The target was a protein adenylyltransferase from Thermoactinomycetaceae.

Target sequence: MTSKRLVQLMESPILGHFDLLHLQRIHWYLFQDVYEWAGQLRTETISKPPTVFCLPYFLRPQAERIFAELRSERYLTGLDAESFSDRAAYYLAEINMLHPFREGNGRAQREFIRCLGLNTGYEIDWYALDADAMLEAMIESAHRSRAKLVRMIQISLANEKPNAELIRFYRRN

Starting nanobody (VHH), numbered sequentially along the chain: DVQLQASGGGSVQAGGSLRLSCVASQNIFNFYGIGWYRQVPGSQRERVALIHGTKIVYAGSVEGRFTISRDNAKNSIYLQMNNLKPEDSAVYYCRAVLNRIYWGQGTQVTVSS

The two are predicted to dock like this:
């Protein structure tokens, strides 16, 4: 069910304002057939040792901080491929530490970042990446360095420069 | 810095084959991603094939006809292109990711009908 919904999003992504609500709508769409709480913020403390994620009380204020920063960077528009990859890795890592759902955070956050890429004219192809290498990069981004995550995004880009057709078709405004 | 030298382009009739080669200036064992891109005039480069770890992906337009491979001993990356079509005509570039993105110079492929 979720893999079918991911395929549907590849053709018709959920457009939004790149805020917490947008991330919640993506999660709801992906998991509506799996979890009754799809799209809802968790109320539990969660961890994947040694990583401890954002405490539930702080989810909304931390989300607001992350997404206000994204807005102040004009949603990463106007960047070259290497700069885009660096900043996209930063936000993917920040959202990963937020971890706002009980389950399904990885797929929701990757789809959110893919939508952000489309808005900037960059097509991120998560399917092109070795799954074990991507997992390692995500873990390392939490504890050591985002360098591998930056390389993962660089590898995943299907285009060298912003694609005007993607911007025309997917940019909200 | 990594330098990439692409070669093997040329002119061929539709249905023919070509093998592109890309030689790196250093050991490619530790490269995170290696691939081939192509560009027609007026367009930007598009991805044709990519190796990342154990994952290999192809553009839909070339799947089943093109094969990417690597030879670590020769620091080389290859693109075997079979059953070539006029729409495959482009400048082909190899691309590598290590600490940043590196591009080779292009090699022209021209497929006549």
């Amino acid at each position: 069910m979720t893999s079918k919904r991911l395929v549907q999003l590849m053709e018709s992504p959920i457009l939004g304002h790149f805020d917490l609500l947008h991330l919640q709508r993506i999660h709801w769409y992906l998991f509506q057939d799996v979890y009754e709480w799809a799209g809802q913020l968790r109320t539990e403390t969660i961890s994947k040792p040694p990583t401890v994620f954002c405490l539930p009380y702080f989810l909304r204020p931390q989300a607001e901080r992350i997404f206000a920063e994204l807005r102040s960077e004009r949603y990463l528009t106007g960047l070259d491929a290497e700069s885009f990859s660096d900043r996209a890795a930063y936000y993917l890592a920040e959202i990963n530490m937020l971890h706002p759902f009980r389950e399904g955070n990885g797929r929701a956050q990757r789809e959110f970042i893919r939508c952000l890429g489309l808005n900037t004219g960059y097509e991120i192809d998560w399917y092109a990446l070795d799954a074990d290498a991507m997992l390692e990069a995500m873990i390392e981004s939490a504890h050591r360095s985002r360098a591998k995550l930056v390389r993962m995004i660089q590898i995943s880009l299907a285009n060298e420069k912003p694609n005007a057709e993607l911007i025309r078709f997917y940019r909200r405004n | 810095d990594v330098q990439l030298q692409a070669s093997g382009g040329g002119s061929v009739q539709a249905g023919g084959s070509l093998r592109l080669s890309c030689v790196a200036s250093q050991n490619i064992f530790n490269f995170y991603g290696i691939g081939w891109y192509r560009q027609v005039p007026g367009s930007q480069r598009e991805r044709v094939a990519l190796i990342h770890g154990t994952k290999i992906v192809y553009a839909g337009s070339v799947e089943g006809r093109f094969t990417i491979s690597r030879d670590n001993a020769k620091n080389s990356i290859y693109l075997q292109m079979n059953n070539l079509k006029p729409e495959d005509s482009a400048v082909y570039y190899c691309r590598a990711v290590l600490n940043r993105i590196y591009w080779g110079q292009g090699t022209q492929v021209t497929v006549s009908s």

None of these binders was made or assayed, and all structures and binding effects are computed predictions.

In step 1, the substitution V97W in the binder's CDR3 was disfavored by the calculation. Valine had rested against target residues R151 and I155, whereas with tryptophan the binder could not be placed reliably on the target. The indole may have been too large for the space, but there were no new contacts from which to judge. The starting sequence remained the working design.

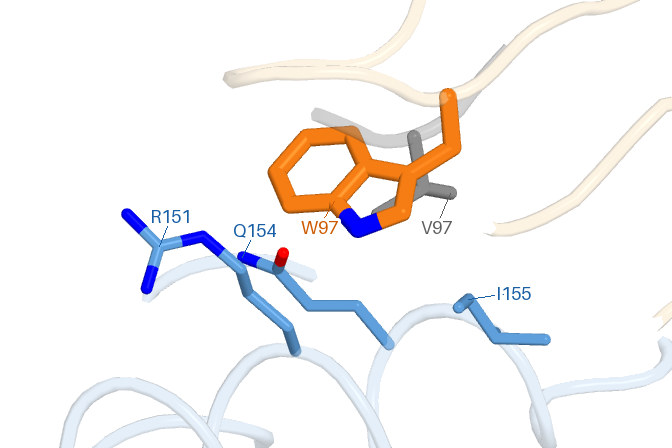
V97W beside target R151, Q154 and I155, with the old side chain in gray, the new one in orange and target residues in blue. Only one of the repeated predictions is pictured each time, with dashes for its possible hydrogen bonds; the text goes by what most predictions agree on, which may be fewer bonds.

Step 2 introduced F29L in CDR1, and predicted affinity increased. Neither phenylalanine nor leucine made a lasting contact with the target, so local contacts did not explain the gain. Elsewhere, binder R47 gained packing and a main-chain hydrogen bond with target A158, and binder K55 came to lie against target D130, suggesting an indirect effect on how the nanobody sat. F29L was carried forward.

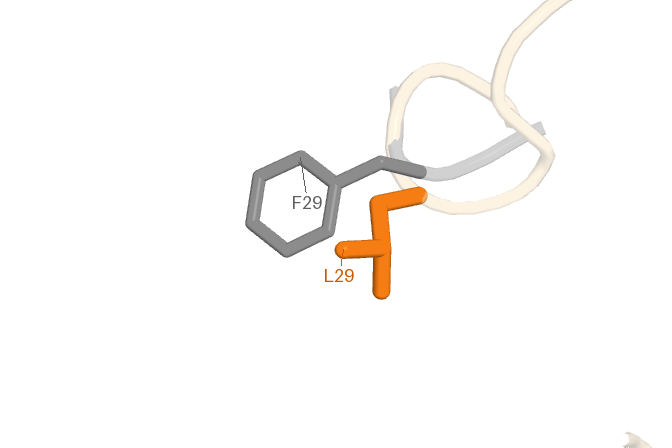
F29L, with no target residue near enough to be drawn.

Step 3 combined Y32E in CDR1 with T54K and V57S in CDR2, giving a large predicted gain. Tyrosine had packed against target R151; glutamate formed salt bridges with target K148 and R151 and also lay against M152 and I155. Binder K54 kept the hydrogen bond from its backbone to target D130 but lost the one made by the threonine side chain, while serine, like valine, touched target A128. Binder R45 gained a main-chain hydrogen bond with target E160, and binder K55 moved off D130. Placing a carboxylate beside the basic target residues was a plausible source of the gain, although this step did not separate the substitutions. All three entered the working design.

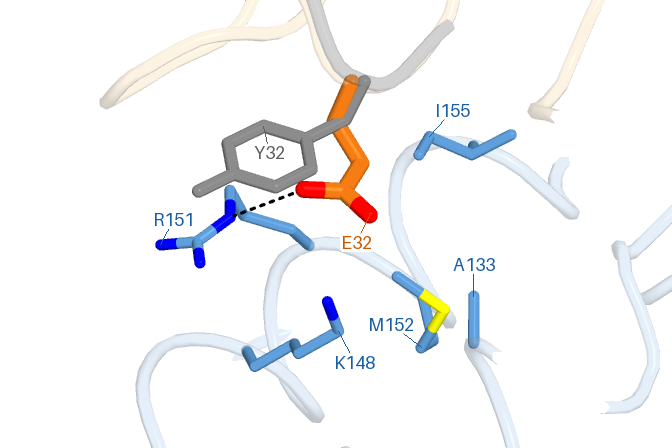
Y32E with target A133, K148, R151, M152 and I155.

With E32S and K54Q in step 4, the modelled interaction became much weaker. The short, neutral serine retained contact with target I155 but lost the packing on M152 and the salt bridges to K148 and R151. Binder Q54 no longer held the backbone hydrogen bond to target D130. Binder Q44 also lost its bond to the target E160 backbone, and binder K55 its packing on target Y127. Removal of the negative charge probably contributed, though K54Q could have shared the cost. Neither was kept.

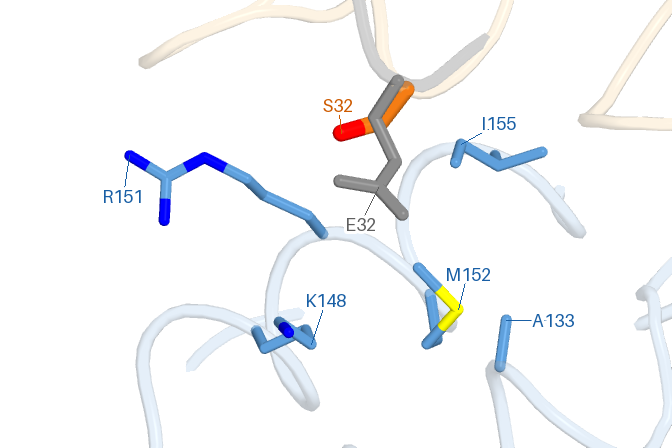
E32S with target A133, K148, R151, M152 and I155.

Step 5 paired G33H in CDR1 with K55R in CDR2 and was strongly disfavored by the calculation. Glycine had only grazed target I155. Histidine packed against it, while neighboring binder E32 lost contact with M152 and I155, and framework Y37 lost its hydrogen bond to the target L157 backbone. Arginine preserved the lysine's hydrogen bond to the backbone of target Y127 and traded packing on Y127 for D130. Crowding at position 33 was one possible reading, but the two effects could not be told apart, and both substitutions were dropped.

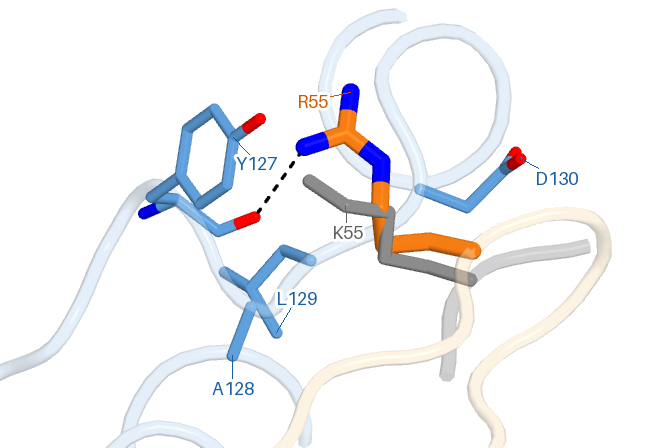
K55R with target Y127, A128, L129 and D130.

In step 6, G33V together with H52W in CDR2 produced a large predicted loss. Binder H52 had been nestled among target L129, D130, M152 and I155, hydrogen bonding to the D130 backbone, and binder G33 had lain just within reach of I155. The variant yielded no dependable binding geometry. Enlarging two residues that both faced I155 may have overfilled this part of the interface. The working design was unchanged.

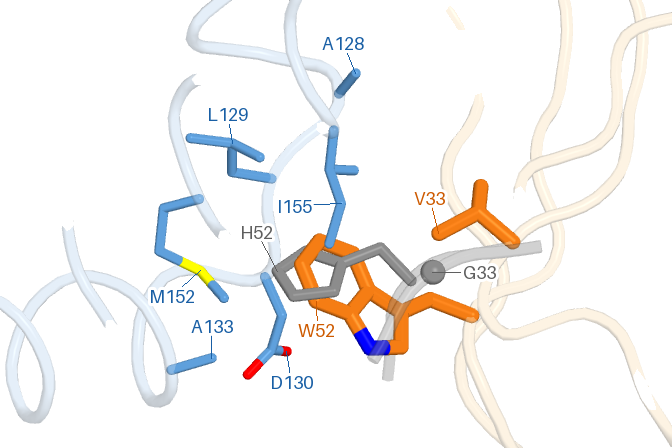
H52W and G33V with target A128, L129, D130, A133, M152 and I155.

Step 7 made the binder substitutions L29S, H52Q and K54T, and predicted affinity decreased sharply. Position 29 still had no persistent target contact. Glutamine reproduced much of the histidine's role, including the bond to the target D130 backbone, but no longer packed on that residue, and threonine restored its side-chain hydrogen bond to D130. Binder R45 lost its main-chain bond with target E160, and binder K55 its packing on target Y127. These modest changes did not readily account for so large a loss or identify the substitution responsible. None was retained.

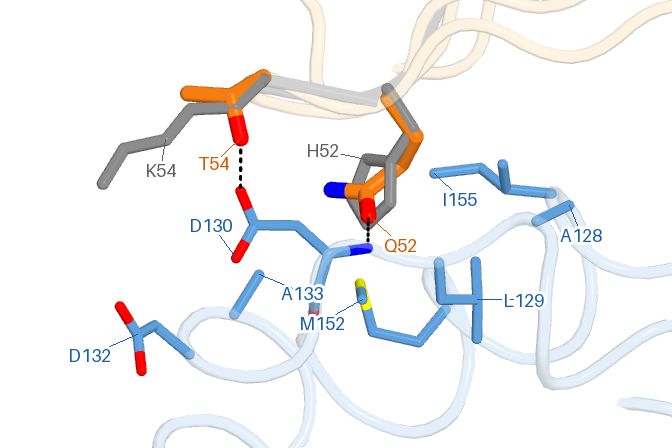
H52Q and K54T with target residues including L129, D130, M152 and I155.

H52M, made alone in step 8, was expected to hurt binding severely. Methionine touched the same target residues as histidine, L129, D130, M152 and I155, but lacked the hydrogen bond to the D130 backbone. Binder K54 also lost its backbone bond to D130, and binder E32 its packing on M152 and I155. Filling the site was apparently insufficient, and the rigid, polar imidazole seemed to suit it better than a flexible nonpolar chain. Histidine stayed.

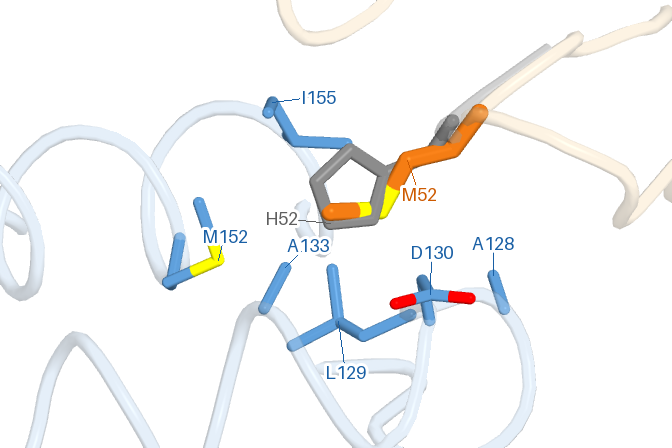
H52M with target A128, L129, D130, A133, M152 and I155.

Step 9, K55W in CDR2, weakened the modelled interaction. Lysine had run along target Y127, A128 and L129 and hydrogen bonded to the Y127 backbone. Tryptophan lay against L129 and D130 without that bond, and new packing of binder L50 on A128 did not compensate. A slender chain ending in a hydrogen-bond donor was probably better able to reach the target backbone than a bulky ring. The substitution was set aside.

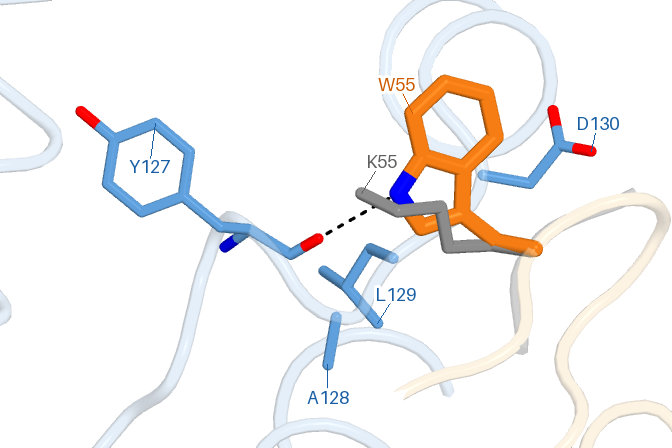
K55W with target Y127, A128, L129 and D130.

In step 10, H52V in CDR2 and R100H in CDR3 gave a large predicted loss. Of the histidine's target partners, the shorter valine reached only L129. Binder R100 had formed a salt bridge with target E82, whereas histidine, shorter and mostly uncharged, made no stable contact. Framework Y37 and Q44 also lost hydrogen bonds to the target backbone at L157 and P162, respectively. Each substitution removed a polar interaction, so either or both could have been responsible, and neither was adopted.

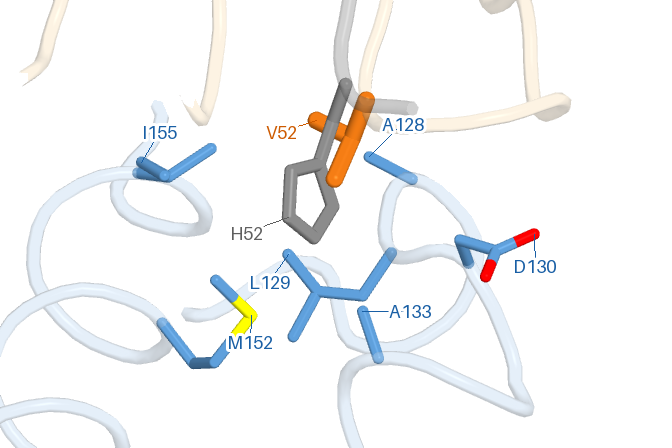
H52V with target A128, L129, D130, A133, M152 and I155.

E32D in CDR1, at step 11, left predicted affinity essentially unchanged. Aspartate packed against target R151 and kept the salt bridge to it, while giving up the bridge to K148 and the contacts with M152 and I155. This suggested that a negative charge near R151 mattered more than the additional reach of glutamate. With no advantage predicted, the working design retained E32.

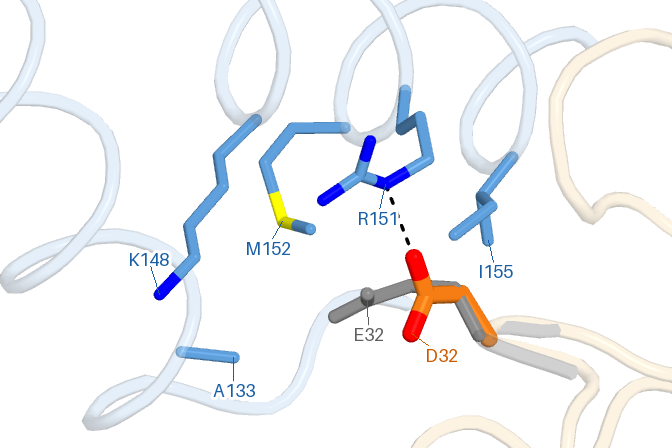
E32D with target A133, K148, R151, M152 and I155.

Step 12 placed E32M at the same position, and the modelled interaction became far weaker. Methionine lay against target K148 and R151 but could not pair with their charges. Framework Y37, Q44 and R45 also lost hydrogen bonds to the target backbone at L157, P162 and E160, respectively. Since a shorter acid had been tolerated and a neutral chain of similar length was not, charge appeared to be the important property at binder position 32. E32M was discarded.

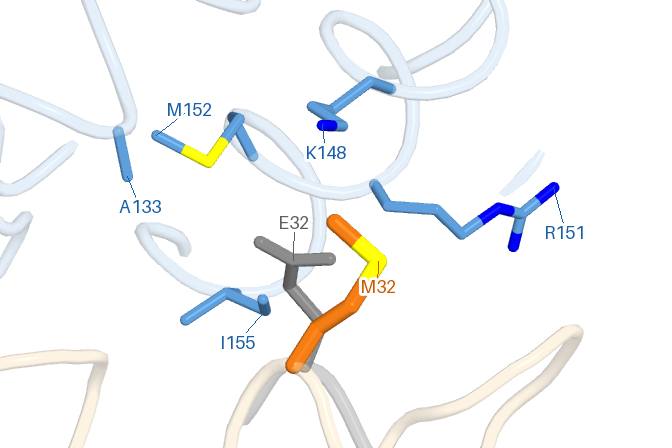
E32M with target A133, K148, R151, M152 and I155.

In step 13, G33N in CDR1 was heavily disfavored by the calculation. Asparagine pressed against target I155, which glycine had scarcely reached, but binder E32 lost its own contact with I155, and binder R45 lost its packing and main-chain bond with target E160. As with histidine at this position, a new local contact came with losses elsewhere. Glycine, which was retained, may have been needed for its small size or for the backbone conformations it permits.

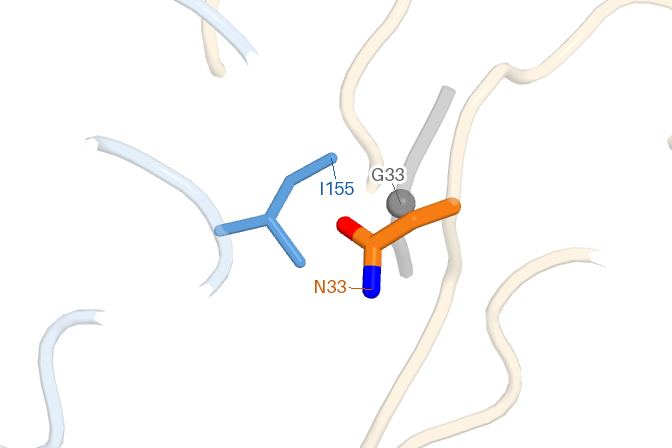
G33N with target I155.

Step 14, G53A in CDR2, was neutral in the calculation. The added methyl group turned a marginal contact with target D130 into packing. Binder K54 lost its backbone hydrogen bond to D130, binder K55 shifted from target A128 toward D130, and binder L50 picked up A128. These exchanges apparently balanced, indicating that position 53 had room for a side chain. The working design remained as it was.

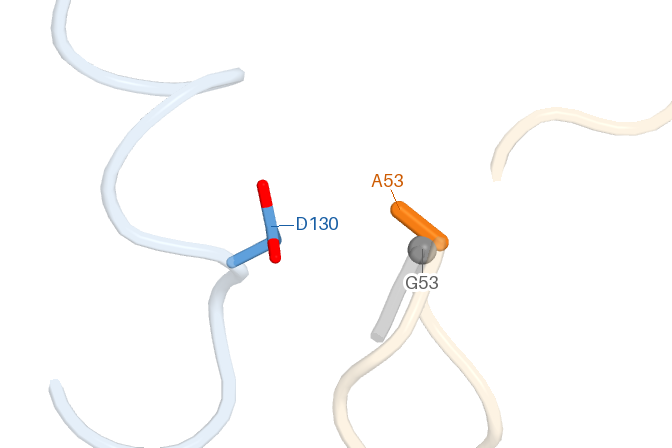
G53A with target D130.

The CDR2 pair K55Y and S57M in step 15 lowered predicted affinity substantially. Like tryptophan before it, tyrosine packed on target L129 and D130 and gave up the hydrogen bond to the Y127 backbone, along with packing on Y127 and A128. Methionine touched target A128, as serine had. Binder R47 gained a bond to the target S156 backbone, while binder R45 lost its main-chain bond with target E160. The result was consistent with a poor fit for aromatic rings at position 55, although the larger residue at 57 may have added to the loss. Both were rejected.

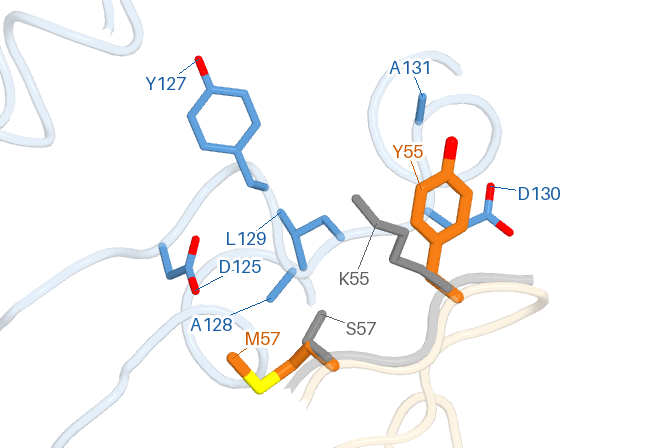
K55Y and S57M with target D125, Y127, A128, L129, D130 and A131.

Step 16 introduced H52F in CDR2, with a predicted loss. Phenylalanine kept the histidine's packing partners and added target A133, but it could not hydrogen bond to the D130 backbone. Binder E32 again lost its packing on target M152 and I155, and binder K54 its backbone bond to D130. The penalty was smaller than for methionine, suggesting that a flat ring supplied part of what the site required and the polar nitrogen of histidine a further part. H52 was kept.

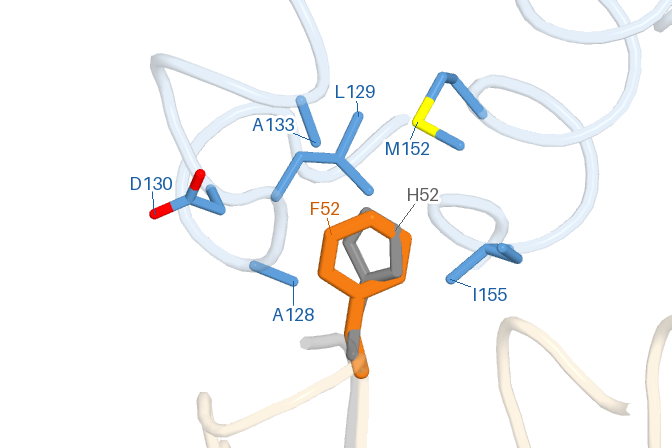
H52F with target A128, L129, D130, A133, M152 and I155.

In step 17, the CDR3 substitutions R95T and V97Q were expected to hurt binding considerably. Arginine had reached the backbone of target Q154 with a hydrogen bond, whereas threonine made no sustained contact. Valine had packed against target R151, Q154 and I155, and the more polar glutamine touched only I155. Binder R47 and K55 formed new hydrogen bonds to the target I155 backbone and Y127, respectively, but framework Q44 and R45 lost contacts at target P162 and E160. The pair seemed to loosen the hold of CDR3 on the target helix and was not carried forward.

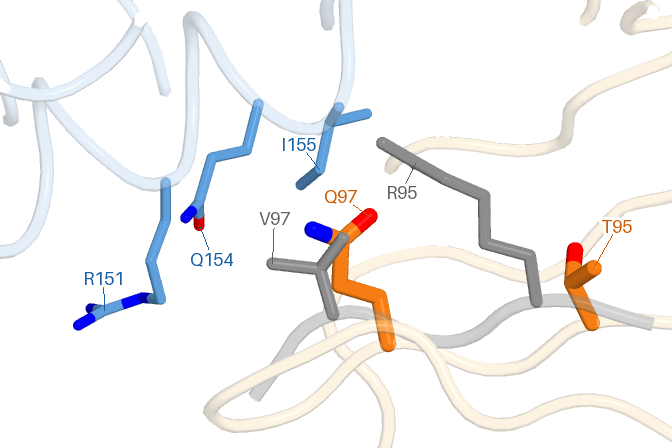
V97Q and R95T with target R151, Q154 and I155.

Step 18 combined G53K in CDR2 with L98K in CDR3 and was favored by the calculation. Binder K53 packed against target D130, which glycine had only brushed, while binder K98, like leucine, remained at the fringe of target R151. Binder K55 gained packing on D130 and lost it on target Y127 and A128, and binder K54 lost its backbone bond to D130. More positive charge near this aspartate may have helped, but no salt bridge to it appeared, and a contribution from L98K could not be excluded. Both substitutions joined the working design.

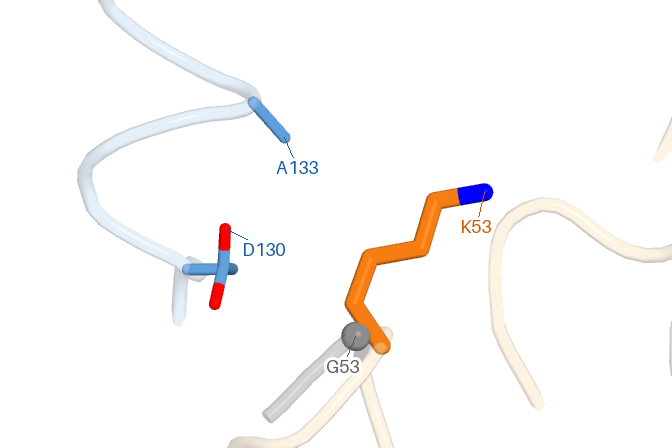
G53K with target D130 and A133.

The best design overall carried F29L, Y32E, G53K, T54K, V57S and L98K. It showed a large predicted gain over the starting nanobody, and its interface was modelled with confidence.

Final sequence: DVQLQASGGGSVQAGGSLRLSCVASQNILNFEGIGWYRQVPGSQRERVALIHKKKISYAGSVEGRFTISRDNAKNSIYLQMNNLKPEDSAVYYCRAVKNRIYWGQGTQVTVSS

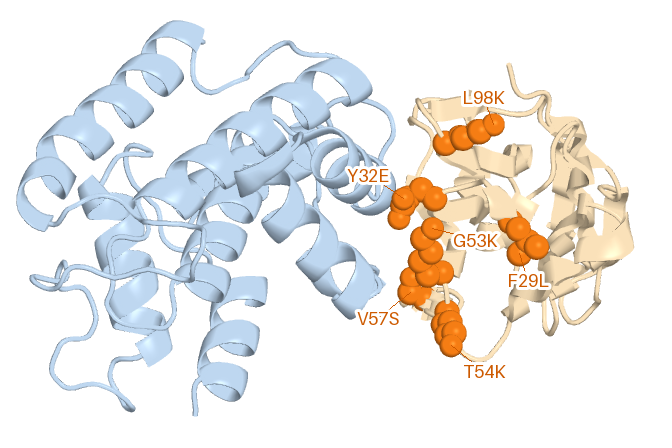
The whole final complex, with the target in pale blue, the binder in pale orange and side chains that differ from the start as orange spheres.

Against this target, the predictions favored an acidic residue at binder position 32, either glutamate or aspartate, paired with target R151. They also favored glycine at 33, beside target I155, and histidine at 52, which combined packing on target L129, M152 and I155 with a hydrogen bond to the D130 backbone. Lysine suited position 55, where it reached the target Y127 backbone. Position 53 accepted a side chain against D130, and lysine there was favored when accompanied by L98K. Leucine was preferred to phenylalanine at 29 without any evident direct contact.

In CDR3, the best model retained a compact valine at 97, R95 bonded to the target Q154 backbone, and R100 paired with target E82, although neither arginine was replaced in isolation. Binder Y37, Q44, R45, R47, L50, I101 and W103 supplied the remaining interface, including hydrogen bonds along the target loop from L157 to P162 and salt bridges to target D125 and E160, but they were never varied. The calculations argued against neutral residues at 32, larger residues at 33, replacement of histidine at 52, aromatic rings at 55 and tryptophan at 97.